# Mutations at the interface of a nanobody and a universal stress protein

The target was a universal stress protein from Alphaproteobacteria.

Target sequence: MLKNIMCPIDGSDCSFRALQHAAQLAKHLNAQLTVLIVVEFVVGRKDTLVNWDKQTIQSMQDQANQIATAAGVLETNIIVEKSRDVSFTIVDCAIEKDMDLIVMGASGKGGFKSFMLGSISNDVVRKSACPVTIVH

Starting nanobody, numbered sequentially along the chain: QVQLAETGGGLVQPGGARTLSCAASESINSLKAMGWYRQAPGKPRELVAEINSRGMERYGDSLKGRFTISRDNAANTVNLQMNNLAPEDTALYYCNAWSADEDAIYQYWGQGTQVTVSS

Predicted structure:
Amino acid sequence: MLKNIMCPIDGSDCSFRALQHAAQLAKHLNAQLTVLIVVEFVVGRKDTLVNWDKQTIQSMQDQANQIATAAGVLETNIIVEKSRDVSFTIVDCAIEKDMDLIVMGASGKGGFKSFMLGSISNDVVRKSACPVTIVH
Amino acid sequence: QVQLAETGGGLVQPGGARTLSCAASESINSLKAMGWYRQAPGKPRELVAEINSRGMERYGDSLKGRFTISRDNAANTVNLQMNNLAPEDTALYYCNAWSADEDAIYQYWGQGTQVTVSS
Repeated sequence: MLKNIMCPIDGSDCSFRALQHAAQLAKHLNAQLTVLIVVEFVVGRKDTLVNWDKQTIQSMQDQANQIATAAGVLETNIIVEKSRDVSFTIVDCAIEKDMDLIVMGASGKGGFKSFMLGSISNDVVRKSACPVTIVH
Repeated sequence: QVQLAETGGGLVQPGGARTLSCAASESINSLKAMGWYRQAPGKPRELVAEINSRGMERYGDSLKGRFTISRDNAANTVNLQMNNLAPEDTALYYCNAWSADEDAIYQYWGQGTQVTVSS
């Protein structure tokens, strides 16, 4: 029984289409919806102190809430995680939060070959402990 | 400020084994992850292994199967068991940890410990 649905987003149109799908599923199944925003940082630099664009993160949170509300989901849990490895973090977060389903876009903001899954979505499909729905 | 201290380096014969240990000055439960990176002369620093607070492990692409990372919460250490060592494993091995709050990510590095595999 699907009670907990997670949707990672990166601000791309594809990720928001995936969230629309996840929110519709959550509404119809009466499931909890969790949105995951992953902030990637680079390791190996001596003085790495990463300041991410809080305005961009806030905008993504606002848009995610708008999409969920439009689908009839009244309360959406939004998690922001920092990561050295985005696909690992998605899978780890889904395990930690006992997610029953991951819904994610086929591609993200990064480079994407026109006929293939993005590298992050491909990795998540391969590594996930729960079902994964890919949205084009 | 978290201080990291590595031990266990030294000279090893090919095919040998060695365990590196990293002690932290604060509870390792307060850190998002700890792990090991290595750097051979003239090469970039590369991931060897990392373990997060939940015990989830990840390894550098070519190192899985020979190296094992573990946490010891009672000793407040993270350990790297290295097996079947070869000359290409010769490097300076650094302990790394990181934490984060709402505003920033904080990284911590040890001074490094040398592992030398004789050819």

All structures and effects on binding described here were computed, and none was measured.

## CDR3 and CDR2 around target R84 and D92

Trial 1 introduced D101E and Q107Y into CDR3 of the starting design, the first incumbent. Binder D101 had grazed target K82, while Q107 had packed against target T48 and hydrogen-bonded to both T48 and R84. The pair was predicted to be very harmful. No reliable binding pose emerged; a bulky ring may have been a poor substitute for glutamine's flexible amide.

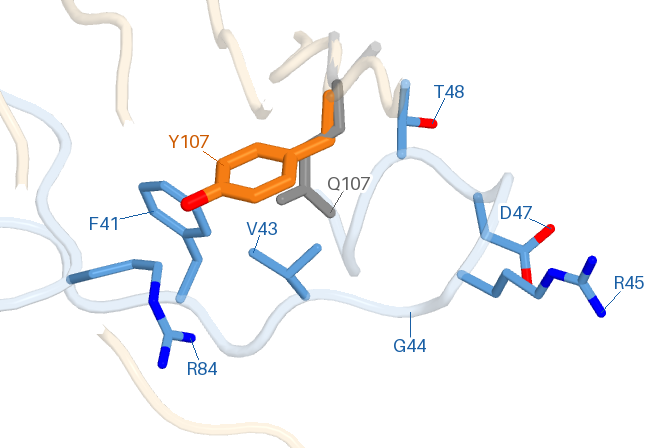
Q107Y beside target T48 and R84, with the old side chain in gray, the new one in orange and target residues in blue. Each close-up shows one of several predicted models, with close polar atoms joined by dashes; the text follows the consensus of the predictions, so the two can differ.

Trial 2 combined E50I in CDR2 with I105L in CDR3. Binder E50 had formed a salt bridge with target R84, and I105 had rested on target F41, V50 and K82. These mutations were also predicted to be severely harmful, and the nanobody could not be placed with confidence. Isoleucine cannot pair with arginine's charge, a plausible cause, although leucine's different branching may have mattered too.

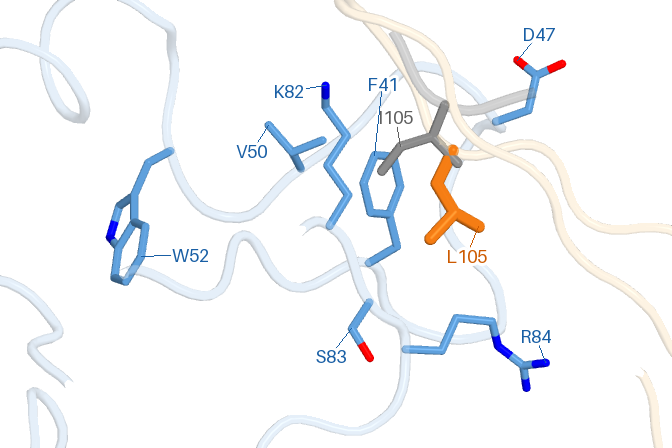
I105L with target F41, V50 and K82.

Trial 3 made M56T and W98F. Binder M56 had lain against F88 and D92 on a target helix, and W98 against target F41, K82 and R84. The predicted effect was harmful. T56 kept both neighbors and added a hydrogen bond to target D92. F98 retained target F41 and R84, leaving K82 to binder A100, and binder Q107 lost its bond to R84. Either smaller side chain could have loosened the fit.

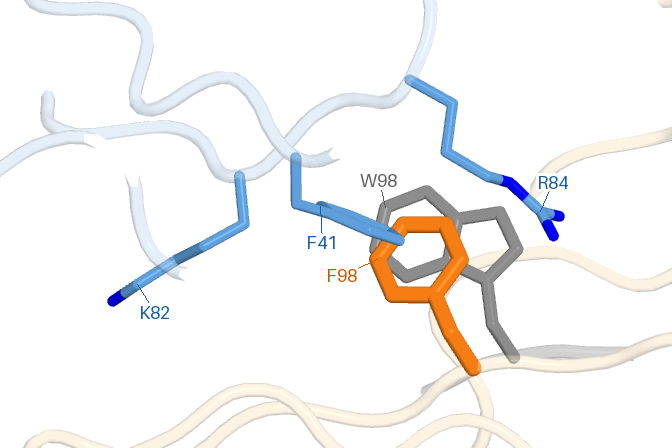
W98F among target F41, K82 and R84.

In trial 4, W98Q and Q107S replaced two binder neighbors of target R84, one packed against it and the other hydrogen-bonded to it. Together they were predicted to be very harmful. With no dependable pose to inspect, the loss of an aromatic surface and of glutamine's reach remained only possible explanations.

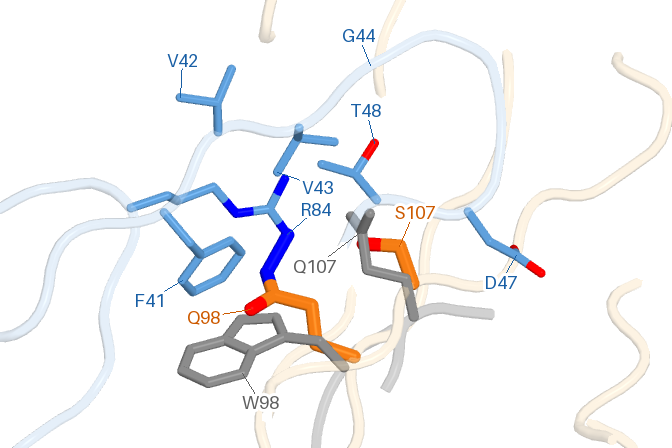
Q107S and W98Q near target F41, T48 and R84.

Trial 5 paired R54K with E102R. Binder R54 had made a salt bridge to target D92 and leaned on E96, whereas E102 had only brushed target W52 and K54. Severe harm was predicted, with no convincing pose. Lysine keeps arginine's charge but lacks its geometry, and R102 might have been repelled by target K54; the two effects could not be separated.

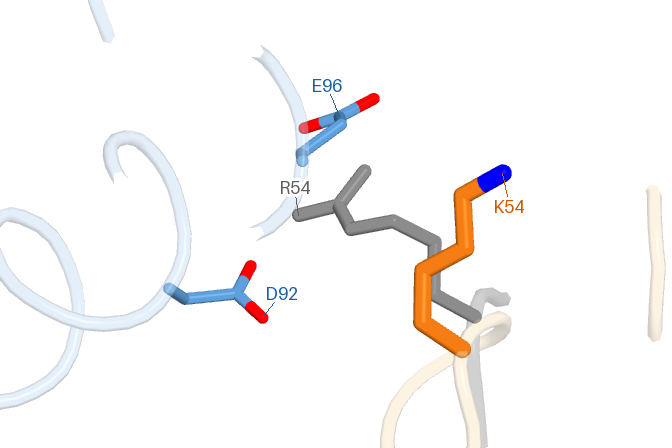
R54K facing target D92 and E96.

## CDR3 along the target loop from F41 to W52

Trial 6 brought together M56R, I105W and Q107R. The original residues had touched, respectively, target F88 and D92; F41, V50 and K82; and T48 and R84. The set was predicted to be highly harmful and left the binding mode unresolved. Tryptophan may have crowded its site, and binder R107 would have put a positive charge near target R84.

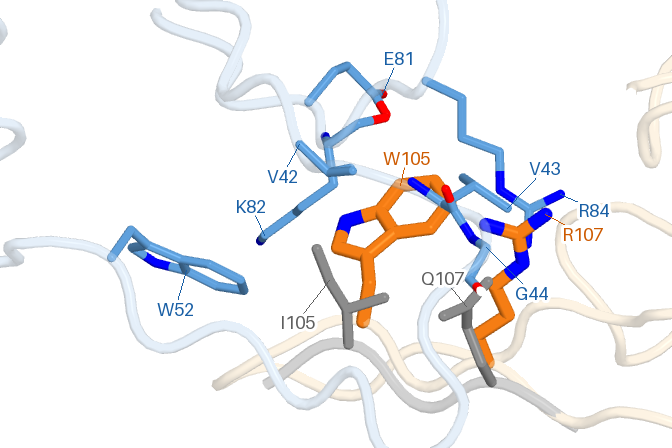
Q107R and I105W near target V43, W52, K82 and R84, with the variant laid onto the earlier design's pose.

Trial 7 tested R54S, D103E and I105T. Binder R54 and D103 had formed salt bridges with target D92 and K54, respectively, and I105 had sat against target F41, V50 and K82. This combination was predicted to be harmful. S54 hydrogen-bonded to target E96, and T105 still met target F41 and K82. Binder E103, T105, Q107 and W109 gained backbone hydrogen bonds along the target loop, but these apparently did not make up for the lost salt bridges or the more polar residue at 105.

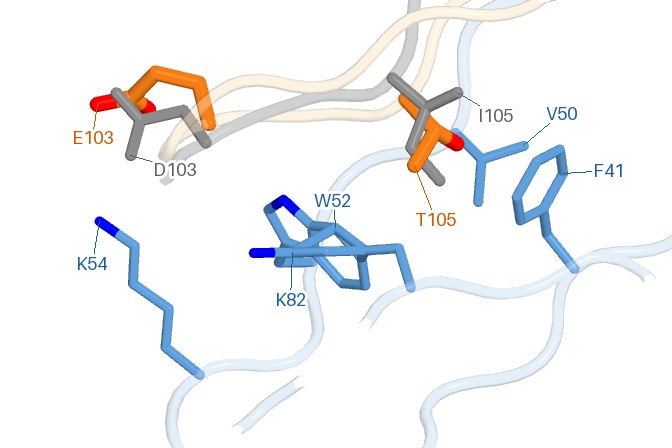
I105T and D103E alongside target F41, V50, W52 and K54.

Trial 8 introduced D103W, at the binder's salt bridge to target K54, and Q107T, at its hydrogen bonds to target T48 and R84. The mutations were predicted to be harmful. W103 packed against K54 without pairing its charge, and T107 bonded instead to the backbone of target K46. The original polar contacts probably suited these partners better.

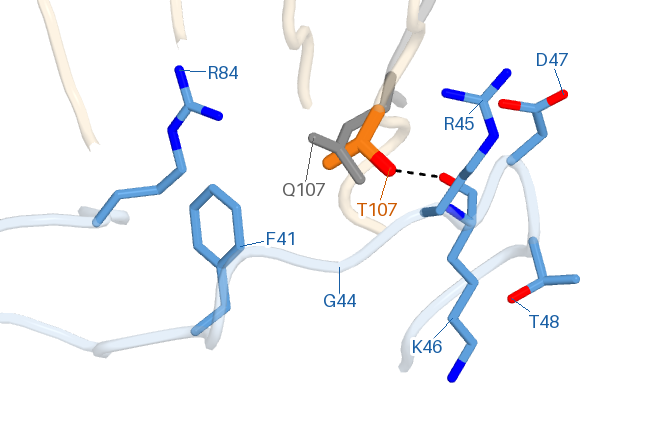
Q107T beside target K46, T48 and R84.

Trial 9 made W98I and A104M. Binder W98 had covered target F41, K82 and R84, and A104 had touched target L49. The change was predicted to be very harmful, and no trustworthy complex resulted. A branched aliphatic side chain may not have replaced the flat ring, or methionine may have been too large.

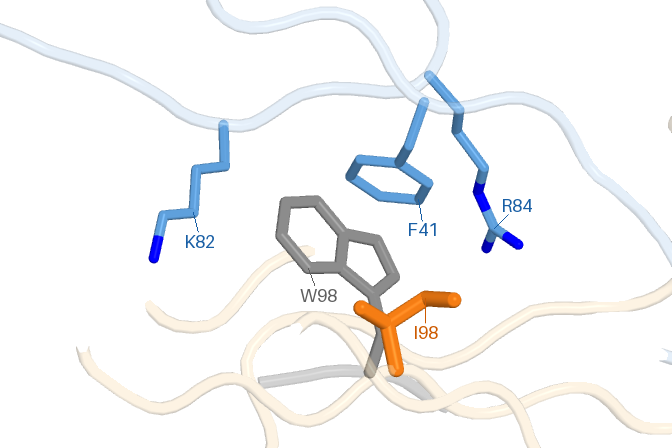
W98I with target F41, K82 and R84.

Trial 10 combined E102D, D103L and Q107Y. Binder E102 had skimmed target W52 and K54, D103 had paired with K54, and Q107 had bonded to target T48 and R84. Predicted harm was again large, with the pose uncertain. Q107Y was shared with trial 1, making it a suspect, though D103L also removed a charged partner for target K54.

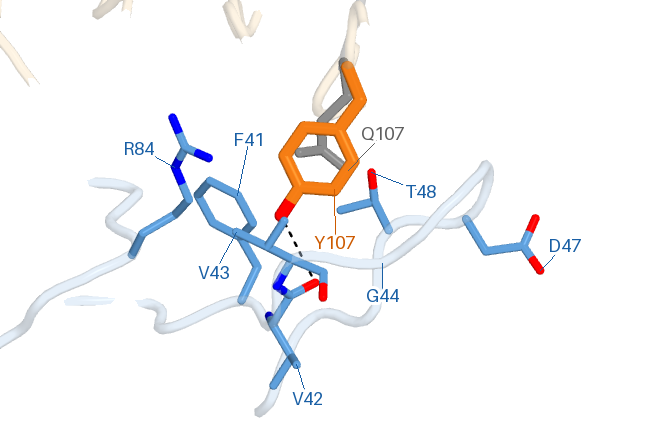
Q107Y near target V43, D47, T48 and R84.

## Contacts with target F88, K82 and F41

Trial 11 introduced A33M in CDR1 and A100S in CDR3. Binder A33 had lacked any stable target contact, and A100 had only just reached target K82. The pair was predicted to be helpful, and both mutations were carried forward in a new incumbent. M33 packed against target F88, S100 packed against K82, and the backbone of binder D101 gained a hydrogen bond to K82. The benefit plausibly came from adding contacts where alanines had offered little.

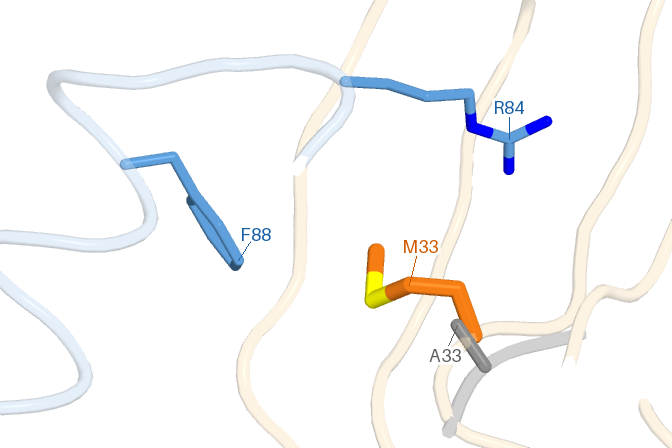
A33M beside target F88 and R84.

Trial 12 applied S53V, W98R and Q107E to this incumbent. Binder S53 had no persistent partner, W98 lay against target F41, K82 and R84, and Q107 now bonded to target V42, D47 and T48. The result was predicted to be very harmful. E107 formed a salt bridge with target R84, and binder Y37 also bonded to it, but R98 brought a like charge close by. Binder N96 and W109 lost their bonds to target R84 and G44, respectively. Repulsion and disturbed hydrogen bonding may have outweighed the gains.

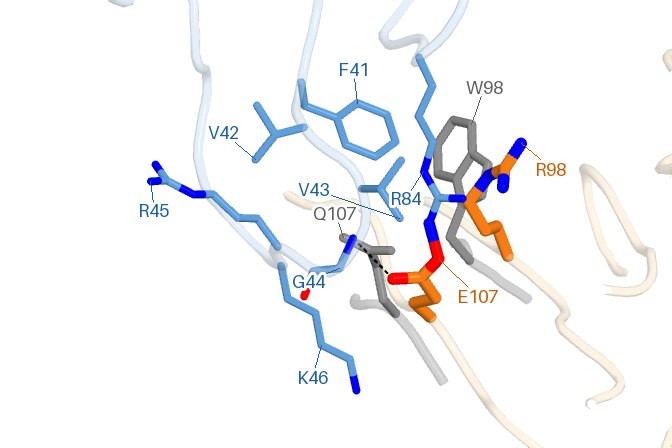
Q107E and W98R around target F41, G44 and R84.

Trial 13 made E57T, A104S and I105V. Binder E57 and A104 had marginal contact with target F88 and T48, respectively; I105 packed against target F41, V50, W52 and K82 and shared a backbone bond with T48. The mutations were predicted to be harmless but offered no clear gain, so the incumbent stayed. T57 and S104 remained peripheral, and V105 kept target F41 and K82. Binder E102 gained a backbone bond to K82, while W109 lost its bond to target G44. Valine apparently preserved the essential nonpolar packing.

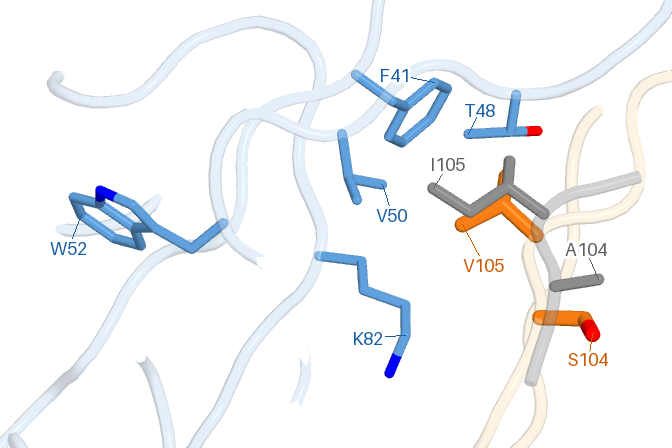
I105V and A104S with target F41, T48, W52 and K82.

Trial 14 paired M56G with N96Y. Binder M56 had spanned target F88, D92 and I95, and N96 had hydrogen-bonded to target R84. A harmful effect was predicted. G56 scarcely reached F88, Y96 turned to target V43, and binder W98 lost its packing against R84. New contacts from binder Y37, I105 and Y106 seemingly failed to offset these losses.

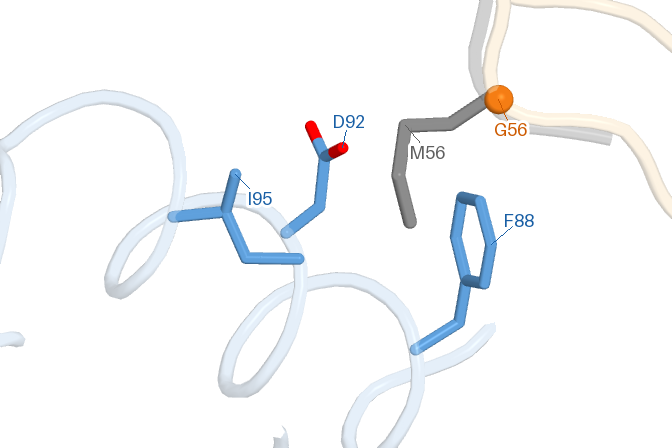
M56G opposite target F88, D92 and I95.

Trial 15 combined L31F, S53V and W98F. Neither binder L31 nor S53 had touched the target consistently, while W98 had met target F41, K82 and R84. The three together were predicted to be helpful, and the variant became the incumbent. F98 kept F41 and R84, binder I105 gained a backbone bond with target L49, and Y106 packed against target T48. F31 and V53 still had no steady partners, so the contacts did not clearly explain the gain. W98F had also appeared in trial 3, suggesting that the harm there came from M56T or depended on context.

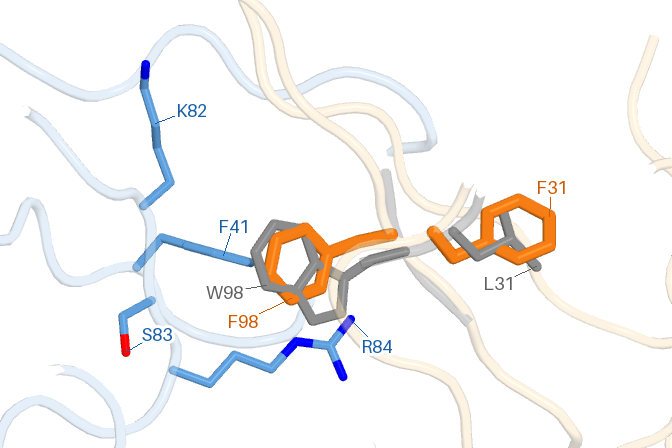
W98F and L31F, shown with target F41, K82 and R84.

Trial 16 introduced F98Y and I105Q. Binder F98 had rested on target F41 and R84, and I105 on target F41, L49, W52 and K82. The pair was predicted to be severely harmful. Y98 contacted F41 and K82, while Q105 merely brushed target D47. Binder S100 and D101 lost their contacts with K82, and M56 lost target I95. Placing a polar amide in a largely nonpolar site was a likely cause, although tyrosine's hydroxyl could have contributed.

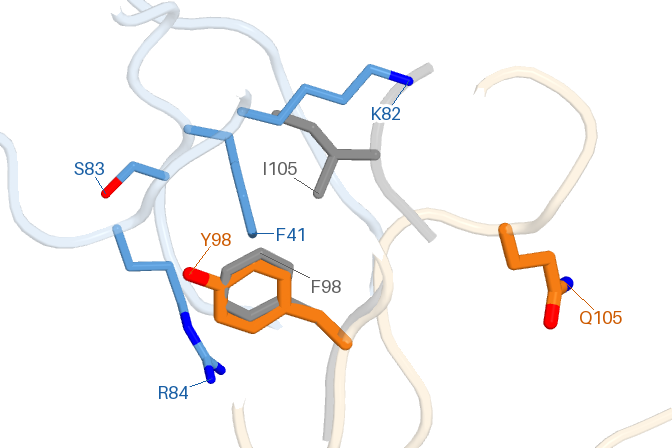
I105Q and F98Y near target F41, K82 and R84, with the old binder laid onto the new pose.

## The interface as a whole

The best design came from trial 15 and carried L31F, A33M, S53V, W98F and A100S. It was predicted to be far better than the start, with a confidently modelled interface.

Final nanobody: QVQLAETGGGLVQPGGARTLSCAASESINSFKMMGWYRQAPGKPRELVAEINVRGMERYGDSLKGRFTISRDNAANTVNLQMNNLAPEDTALYYCNAFSSDEDAIYQYWGQGTQVTVSS

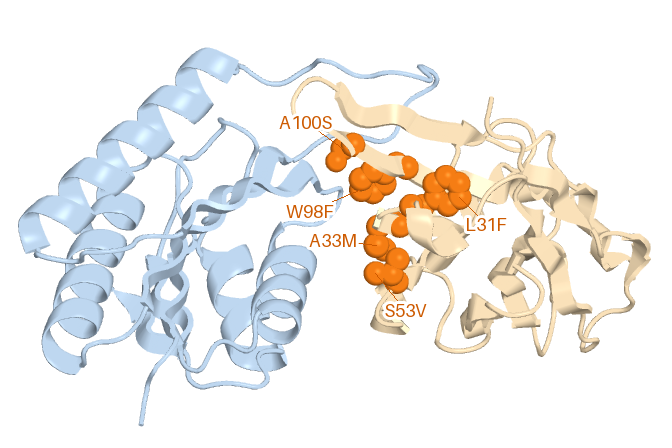
The whole final complex, with the target in pale blue, the binder in pale orange and side chains that differ from the start as orange spheres.

The predictions favored nonpolar packing at two target patches. Around target F41, they preferred phenylalanine or tryptophan at binder position 98 and isoleucine at 105, where valine was tolerated. On the helix bearing target F88, they favored methionines at binder positions 33 and 56. Binder framework residues Y37 and W109, never mutated, also covered target V43.

The favored design surrounded these patches with complementary polar groups. Binder E50, N96 and Q107 engaged target R84, with Q107 also bonding to the target loop's backbone. Binder K32, R54 and R58 supplied positive charges for target E81, D92 and E96, and D85, respectively, while S100 and the D101 backbone met target K82.

The predictions disfavored variants that removed salt bridges, replaced binder M56 or Q107, put a nonaromatic residue at 98, or made 105 polar or very bulky. Because mutations always came in groups, each of these preferences is an inference. Overall, the predictions favored keeping the charged network and nonpolar core intact while adding contacts from positions that had contributed little.